# Designing a minibinder for a bacterial DUF427 protein

The target is a bacterial protein containing a DUF427 domain. Its binding site consists mostly of loops, which present a neighboring proline and tryptophan, a glutamate and several lysines.

Target sequence: MKAVLKDIVLAESDHTEVVEKNQYFPREDVKVEYLKKSDKQYTCPWKGEATYYHIDTGDEHMDNGAWSYEDPKEKAKNIAGHVCFEKKLVME

The starting binder has 65 residues and three helices: GEEDDERFEEKRQLFHDRIMYAEQRGNEEMADRLIDAYMENADSDKSVQEMMEIYEAIIEAVENQ

Computed backbone of the complex, before any changes:
Amino acid sequence: MKAVLKDIVLAESDHTEVVEKNQYFPREDVKVEYLKKSDKQYTCPWKGEATYYHIDTGDEHMDNGAWSYEDPKEKAKNIAGHVCFEKKLVME
Amino acid sequence: GEEDDERFEEKRQLFHDRIMYAEQRGNEEMADRLIDAYMENADSDKSVQEMMEIYEAIIEAVENQ
Repeated sequence: MKAVLKDIVLAESDHTEVVEKNQYFPREDVKVEYLKKSDKQYTCPWKGEATYYHIDTGDEHMDNGAWSYEDPKEKAKNIAGHVCFEKKLVME
Repeated sequence: GEEDDERFEEKRQLFHDRIMYAEQRGNEEMADRLIDAYMENADSDKSVQEMMEIYEAIIEAVENQ
């Protein structure tokens, strides 16, 4: 599974967690240098508070193109610290 | 396609709204039952269409008992 923006690989993993049809990448498989914290706020009723990121590769930019649950609620602990991307960026 | 992605997101948001509504009314048992029913029926090999039907079926089954 990969996350790609304009030919730049943001993440690649064989060990993603799938939650609500979204691919959650283990943090160690993500190029976090391309992620800049956003001030966007969202709280999922059962996953908890989401942290959003802008994606910036130098040449390309996408506002709020990625998110993570750094301290999720109990039923979502399997994705703690994992990074998810906008679906259009994700491919096999 | 893109139309299916929008419909999926709409169904997912409706499901989240029902959990929040139950919590706001102090009905944590119903909120937990909605979430547990999702966890029991959701699977990575389900299609987008199957998942939309699952969201709808859970709301119907849990809230109309």

All structures and effects on binding are computed estimates, untested by experiment. Each round changes the working design, the best so far, and is compared with it.

## Helices 1 and 2 against the target's loops

What happens with leucine in place of Phe15 in helix 1 and arginine in place of Tyr38 in helix 2?

The variant ranks lower, with no reliable placement on the target. Phe15 only grazes target Glu20, whereas Tyr38 hydrogen-bonds to its backbone and lies against target Trp46. Arginine may suit that partly nonpolar spot poorly, though either substitution could be responsible.

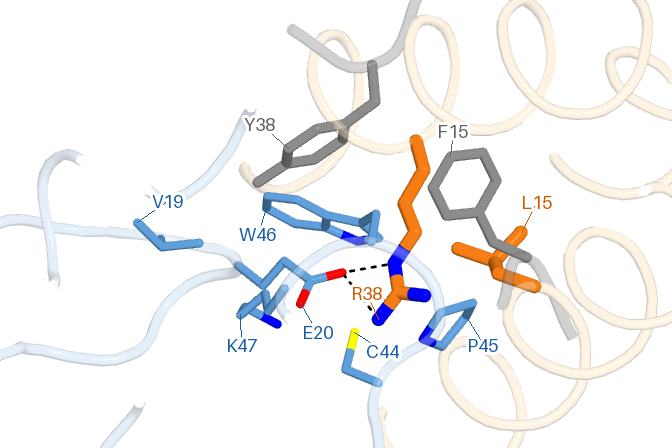
Arginine in place of Tyr38 and leucine in place of Phe15 near target Glu20 and Trp46, with old side chains gray, new ones orange and target residues blue. Each close-up shows one of several predicted models, with close polar atoms joined by dashes; the text follows the consensus of the predictions, so the two can differ.

How does the binder fare with arginine in place of His16 in helix 1 and valine in place of loop residue Ser44?

The pair is predicted to be deleterious, and the binding arrangement becomes uncertain. His16 hydrogen-bonds to target Glu20 while touching target Pro45, and Ser44 meets target Val18. Arginine may be unable to reproduce histidine's dual role, but its effect is not isolated.

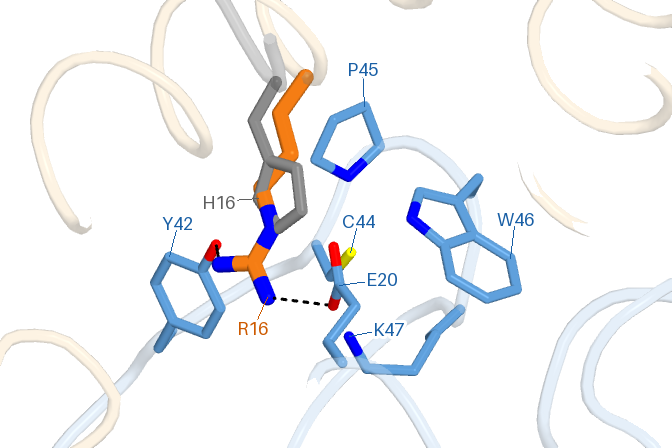
Arginine in place of His16, near target Glu20 and Pro45.

What about histidine in place of Arg12 in helix 1?

This is expected to hurt, and no dependable complex emerges. Arg12 forms a salt bridge with target Glu20, despite sitting near the positive target Lys47. Histidine, shorter and mostly uncharged, probably cannot supply the same attraction.

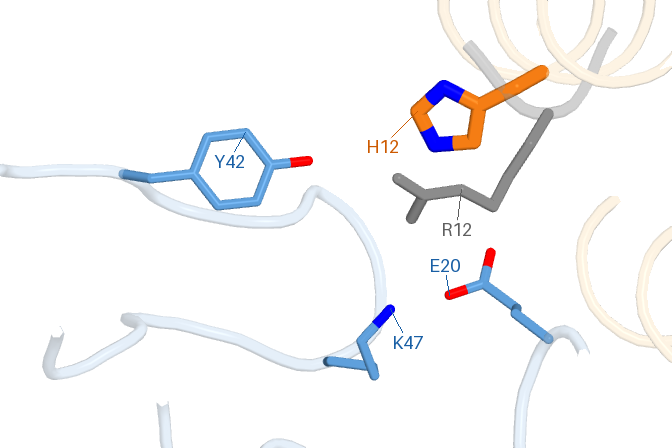
Histidine in place of Arg12, near target Glu20 and Lys47.

What follows from valine in place of Ile19 in helix 1 and asparagine in place of Ile35 in helix 2?

A weaker binder is expected, and its position is unresolved. Ile19 covers target Pro45, while Ile35 rests against target Trp46 and Lys75. Shortening one and making the other polar plausibly erodes hydrophobic packing. The starting sequence remains the working design.

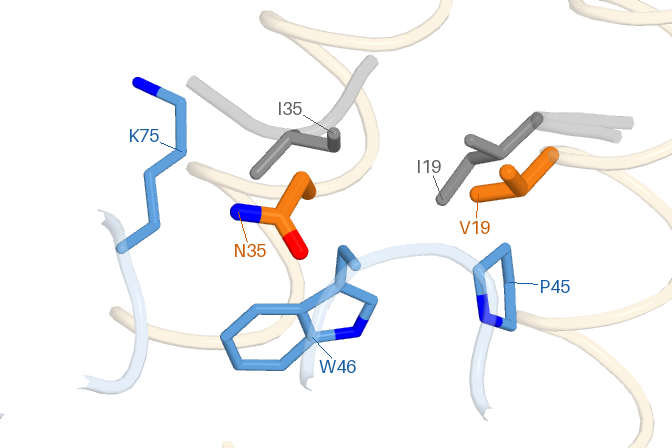
Asparagine in place of Ile35 and valine in place of Ile19, overlaid on the earlier pose beside target Pro45, Trp46 and Lys75.

## Helix 2 and the adjoining loop

How do phenylalanine in place of Tyr38 and alanine in place of Ser44 perform?

They rank higher, and both enter the working design. Phenylalanine gives up the backbone hydrogen bond but still touches target Glu20 and Trp46, while alanine stays against target Val18. Binder Met39 and Val48 gain packing with target Lys75 and Lys21, respectively, though binder Tyr55 loses its packing with Glu20. The hydrogen bond appears dispensable, but neither substitution can take sole credit.

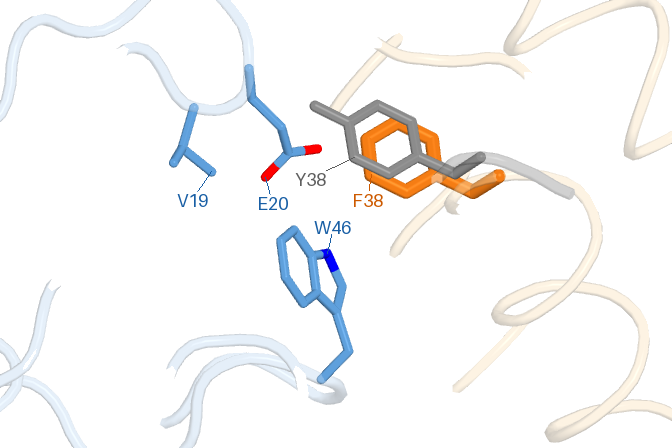
Phenylalanine in place of Tyr38, near target Glu20 and Trp46.

What does leucine in place of Met39 do?

It is predicted to be beneficial and is kept. Leucine retains the contacts with target Trp46 and Lys75. Elsewhere, binder Ile19 reaches Trp46, binder Glu23 forms a salt bridge with target Lys73, and Tyr55 regains its packing. The branched, less flexible side chain may seat the helices better.

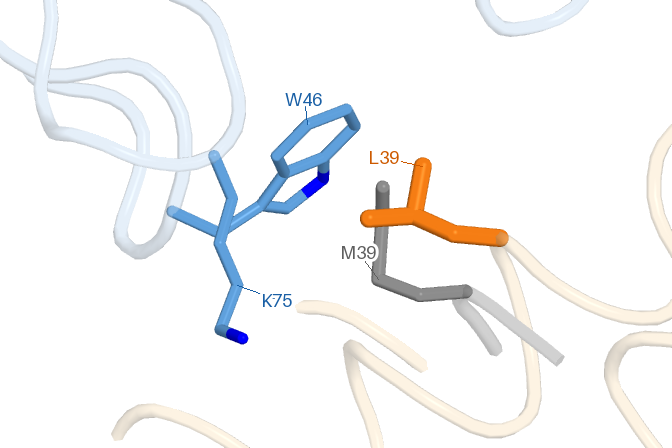
Leucine in place of Met39, near target Trp46 and Lys75.

And glutamate in place of Asp36?

This variant ranks lower. Glutamate preserves the salt bridge to target Lys75 and adds packing there, but the previous round's gains at binder Ile19, Glu23 and Tyr55 disappear. The extra length may disturb the wider fit.

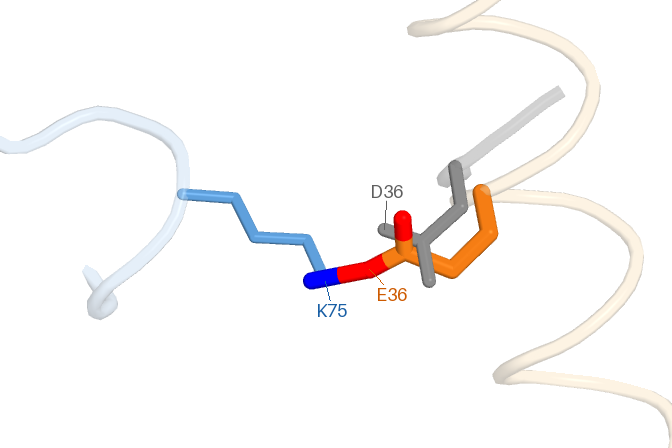
Glutamate in place of Asp36, beside target Lys75.

## Across the binding face

What comes of histidine in place of Phe15 together with valine in place of Ile19?

The pair is predicted to be strongly deleterious, leaving no trustworthy bound arrangement. Ile19 spans target Pro45 and Trp46 in the working design. Phe15 hardly reaches the target, so it may instead support the binder's fold, but the two effects cannot be separated.

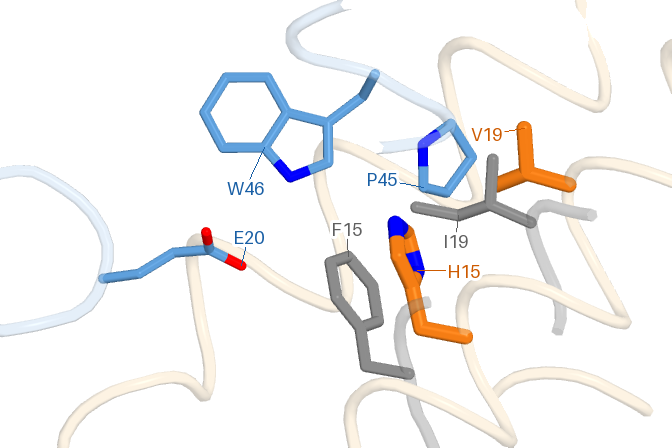
Valine in place of Ile19 and histidine in place of Phe15, near target Glu20, Pro45 and Trp46.

How does methionine in place of Arg12 compare?

It is expected to weaken binding. Methionine still touches target Glu20 and avoids repulsion from target Lys47, but offers no complementary charge. Packing also rearranges: target Trp46 trades binder Ile19 and Phe38 for Phe15, and target Lys75 trades binder Leu39 for Asp32. Positive charge seems useful at position 12.

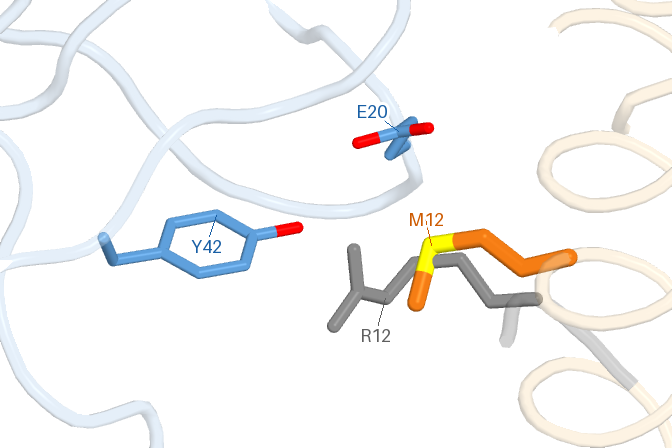
Methionine in place of Arg12, near target Glu20 and Tyr42.

What is the effect of tyrosine in place of Ala44 in the loop?

The design ranks lower. Like alanine, the large ring touches only target Val18, while binder Ile19 loses target Trp46. Extra bulk apparently offers little here.

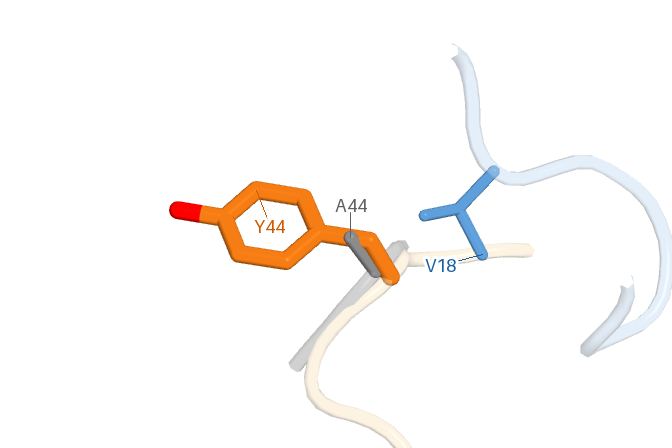
Tyrosine in place of Ala44, beside target Val18.

Where does valine in place of Ile35 leave the design?

It ranks higher, and valine is carried forward. Both side chains sit against target Trp46 and Lys75, so the contacts do not explain the gain. Unlike the asparagine tried earlier, valine keeps this position hydrophobic.

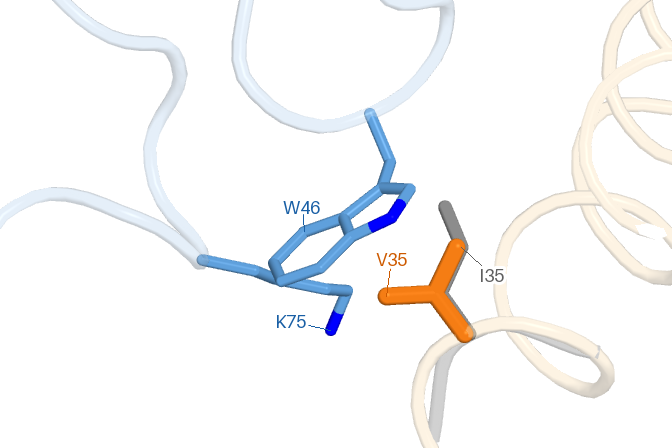
Valine in place of Ile35, near target Trp46 and Lys75.

## Helix 1 and its surroundings

What happens with proline in place of Phe8?

A much weaker binder is expected. Phe8 lies against target Glu20 and Lys21, whereas proline makes no lasting contact and the binder docks differently. Proline removes the aromatic surface and lacks the backbone NH used in helical hydrogen bonding, and either could matter.

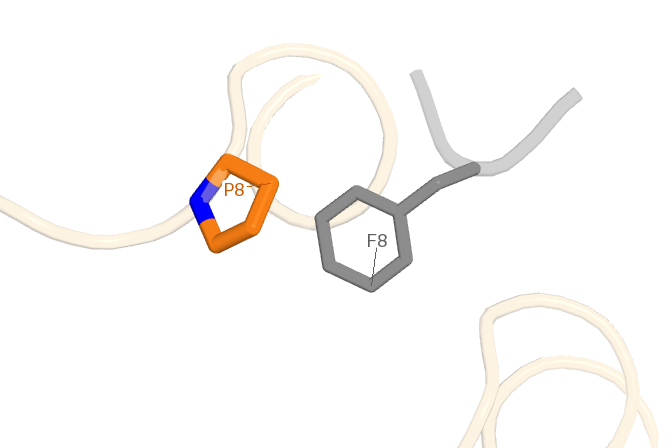
Proline in place of Phe8, with the old binder overlaid on the new pose and no target residue near enough to draw.

What about valine in place of Ile19 with methionine in place of Leu34 in helix 2?

Together they are expected to hurt. Valine keeps target Pro45 but misses target Trp46, and binder Phe38 and Tyr55 lose packing with target Trp46 and Glu20, respectively. Neither residue at position 34 consistently touches the target, which suggests, without proving, that the shorter valine is responsible.

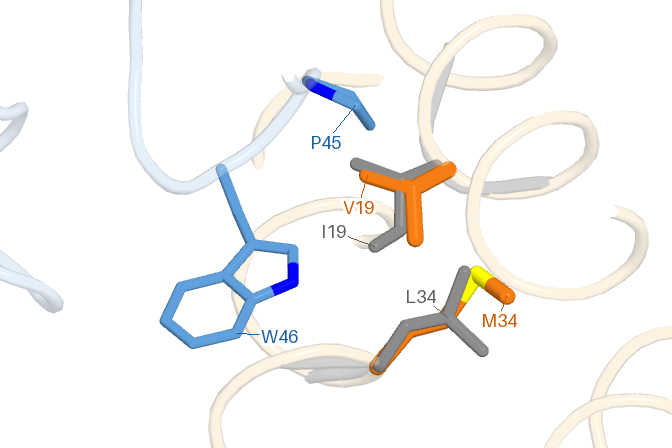
Valine in place of Ile19 and methionine in place of Leu34, with target Pro45 and Trp46.

How does valine in place of Ile19 fare alongside serine in place of Gly1, at the binder's tip?

This pair ranks lower too. Position 1 has no persistent target contact either way, and valine again misses target Trp46. Every round with Val19 has lost ground, suggesting that isoleucine's extra bulk matters, although valine is never tested alone.

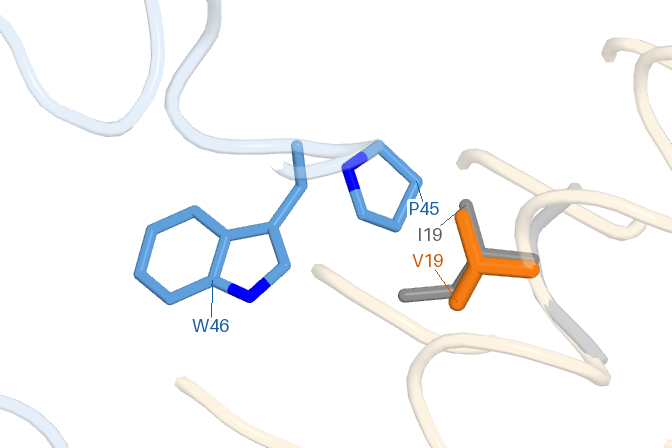
Valine in place of Ile19, near target Pro45 and Trp46.

What results from lysine in place of Arg12 and glutamine in place of Glu23?

A stronger binder is expected, and both join the working design. Lysine keeps a positive charge against target Glu20 without arginine's close approach to target Lys47. Glutamine exchanges the salt bridge with target Lys73 for a hydrogen bond to the backbone of target Pro45. Either could account for the gain.

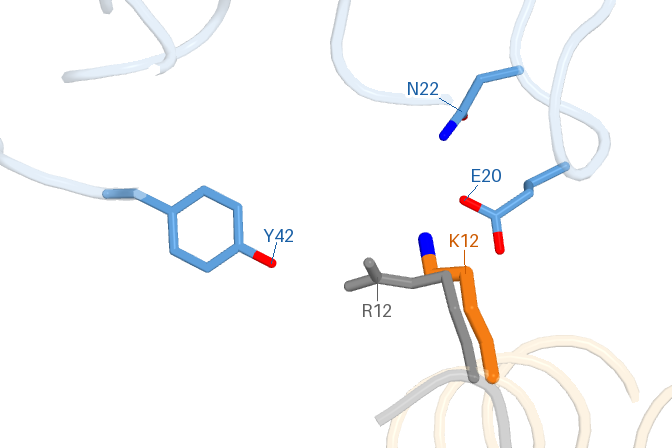
Lysine in place of Arg12, near target Glu20, Asn22 and Tyr42.

## Helices 2 and 3 around the target's glutamate

How do methionine in place of Leu34 and leucine in place of Phe38 affect the design?

They are predicted to be beneficial and are retained. Leucine touches target Glu20 and Trp46 as phenylalanine does, so an aromatic ring seems unnecessary. Position 34 still makes no regular target contact, and binder Ile19 loses Trp46, so the contacts leave the improvement unexplained.

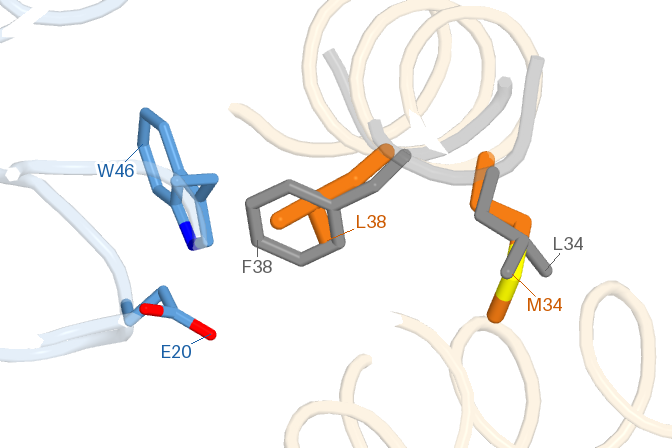
Leucine in place of Phe38 and methionine in place of Leu34, with target Glu20 and Trp46.

What does phenylalanine in place of Tyr55 do in helix 3?

It ranks far lower. Removing the hydroxyl eliminates a hydrogen bond to target Glu20, and the remaining ring makes no stable target contact. The binder shifts, and its Ile19, Asp32 and Leu38 lose target Pro45, Lys75 and Glu20, respectively. That hydrogen bond probably helps set the binder's orientation.

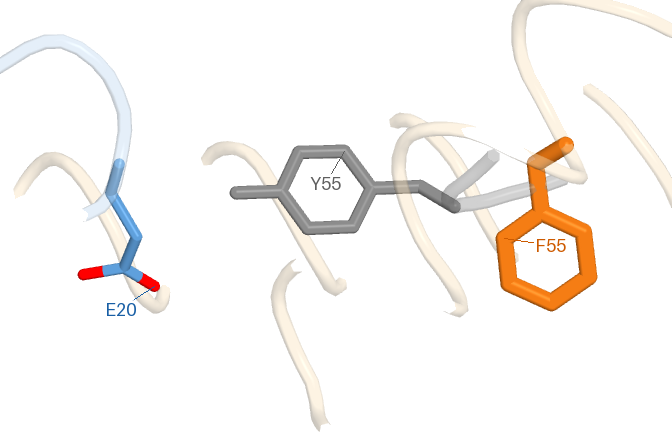
Phenylalanine in place of Tyr55, with target Glu20.

## The whole interface

The best design overall is the working design from round 16: GEEDDERFEEKKQLFHDRIMYAQQRGNEEMADRMVDALLENADADKSVQEMMEIYEAIIEAVENQ

It carries Lys12, Gln23, Met34, Val35, Leu38, Leu39 and Ala44, ranks far higher than the start, and has a confidently predicted interface.

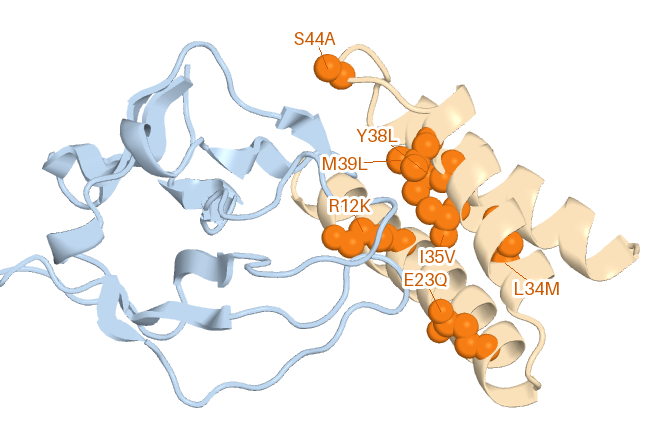
The final complex, with the target pale blue, the binder pale orange and side chains that differ from the start as orange spheres.

The predictions favor a binder that surrounds target Glu20 with hydrogen bonds from Tyr55 and His16 and a positive side chain at position 12. Target Pro45 and Trp46 call for hydrophobic partners: Ile19 and Met20 against the proline, and Val35, Leu38 and Leu39 against the tryptophan.

Around this center, the favored design sets Phe8 and Met51 against target Lys21 and a small residue at position 44 against target Val18. Binder Asp36 and Glu9 pair with target Lys75 and Lys87, respectively, while Gln23 hydrogen-bonds to the target's backbone.

The predictions argue most strongly against proline at binder position 8, removing the Tyr55 hydroxyl, and combining His15 with Val19. They also disfavor losing the charge at 12, lengthening Asp36 and placing a bulky ring at 44. Paired substitutions suggest, less certainly, keeping Phe15, His16 and Ile19 and avoiding strongly polar side chains at 35 and 38.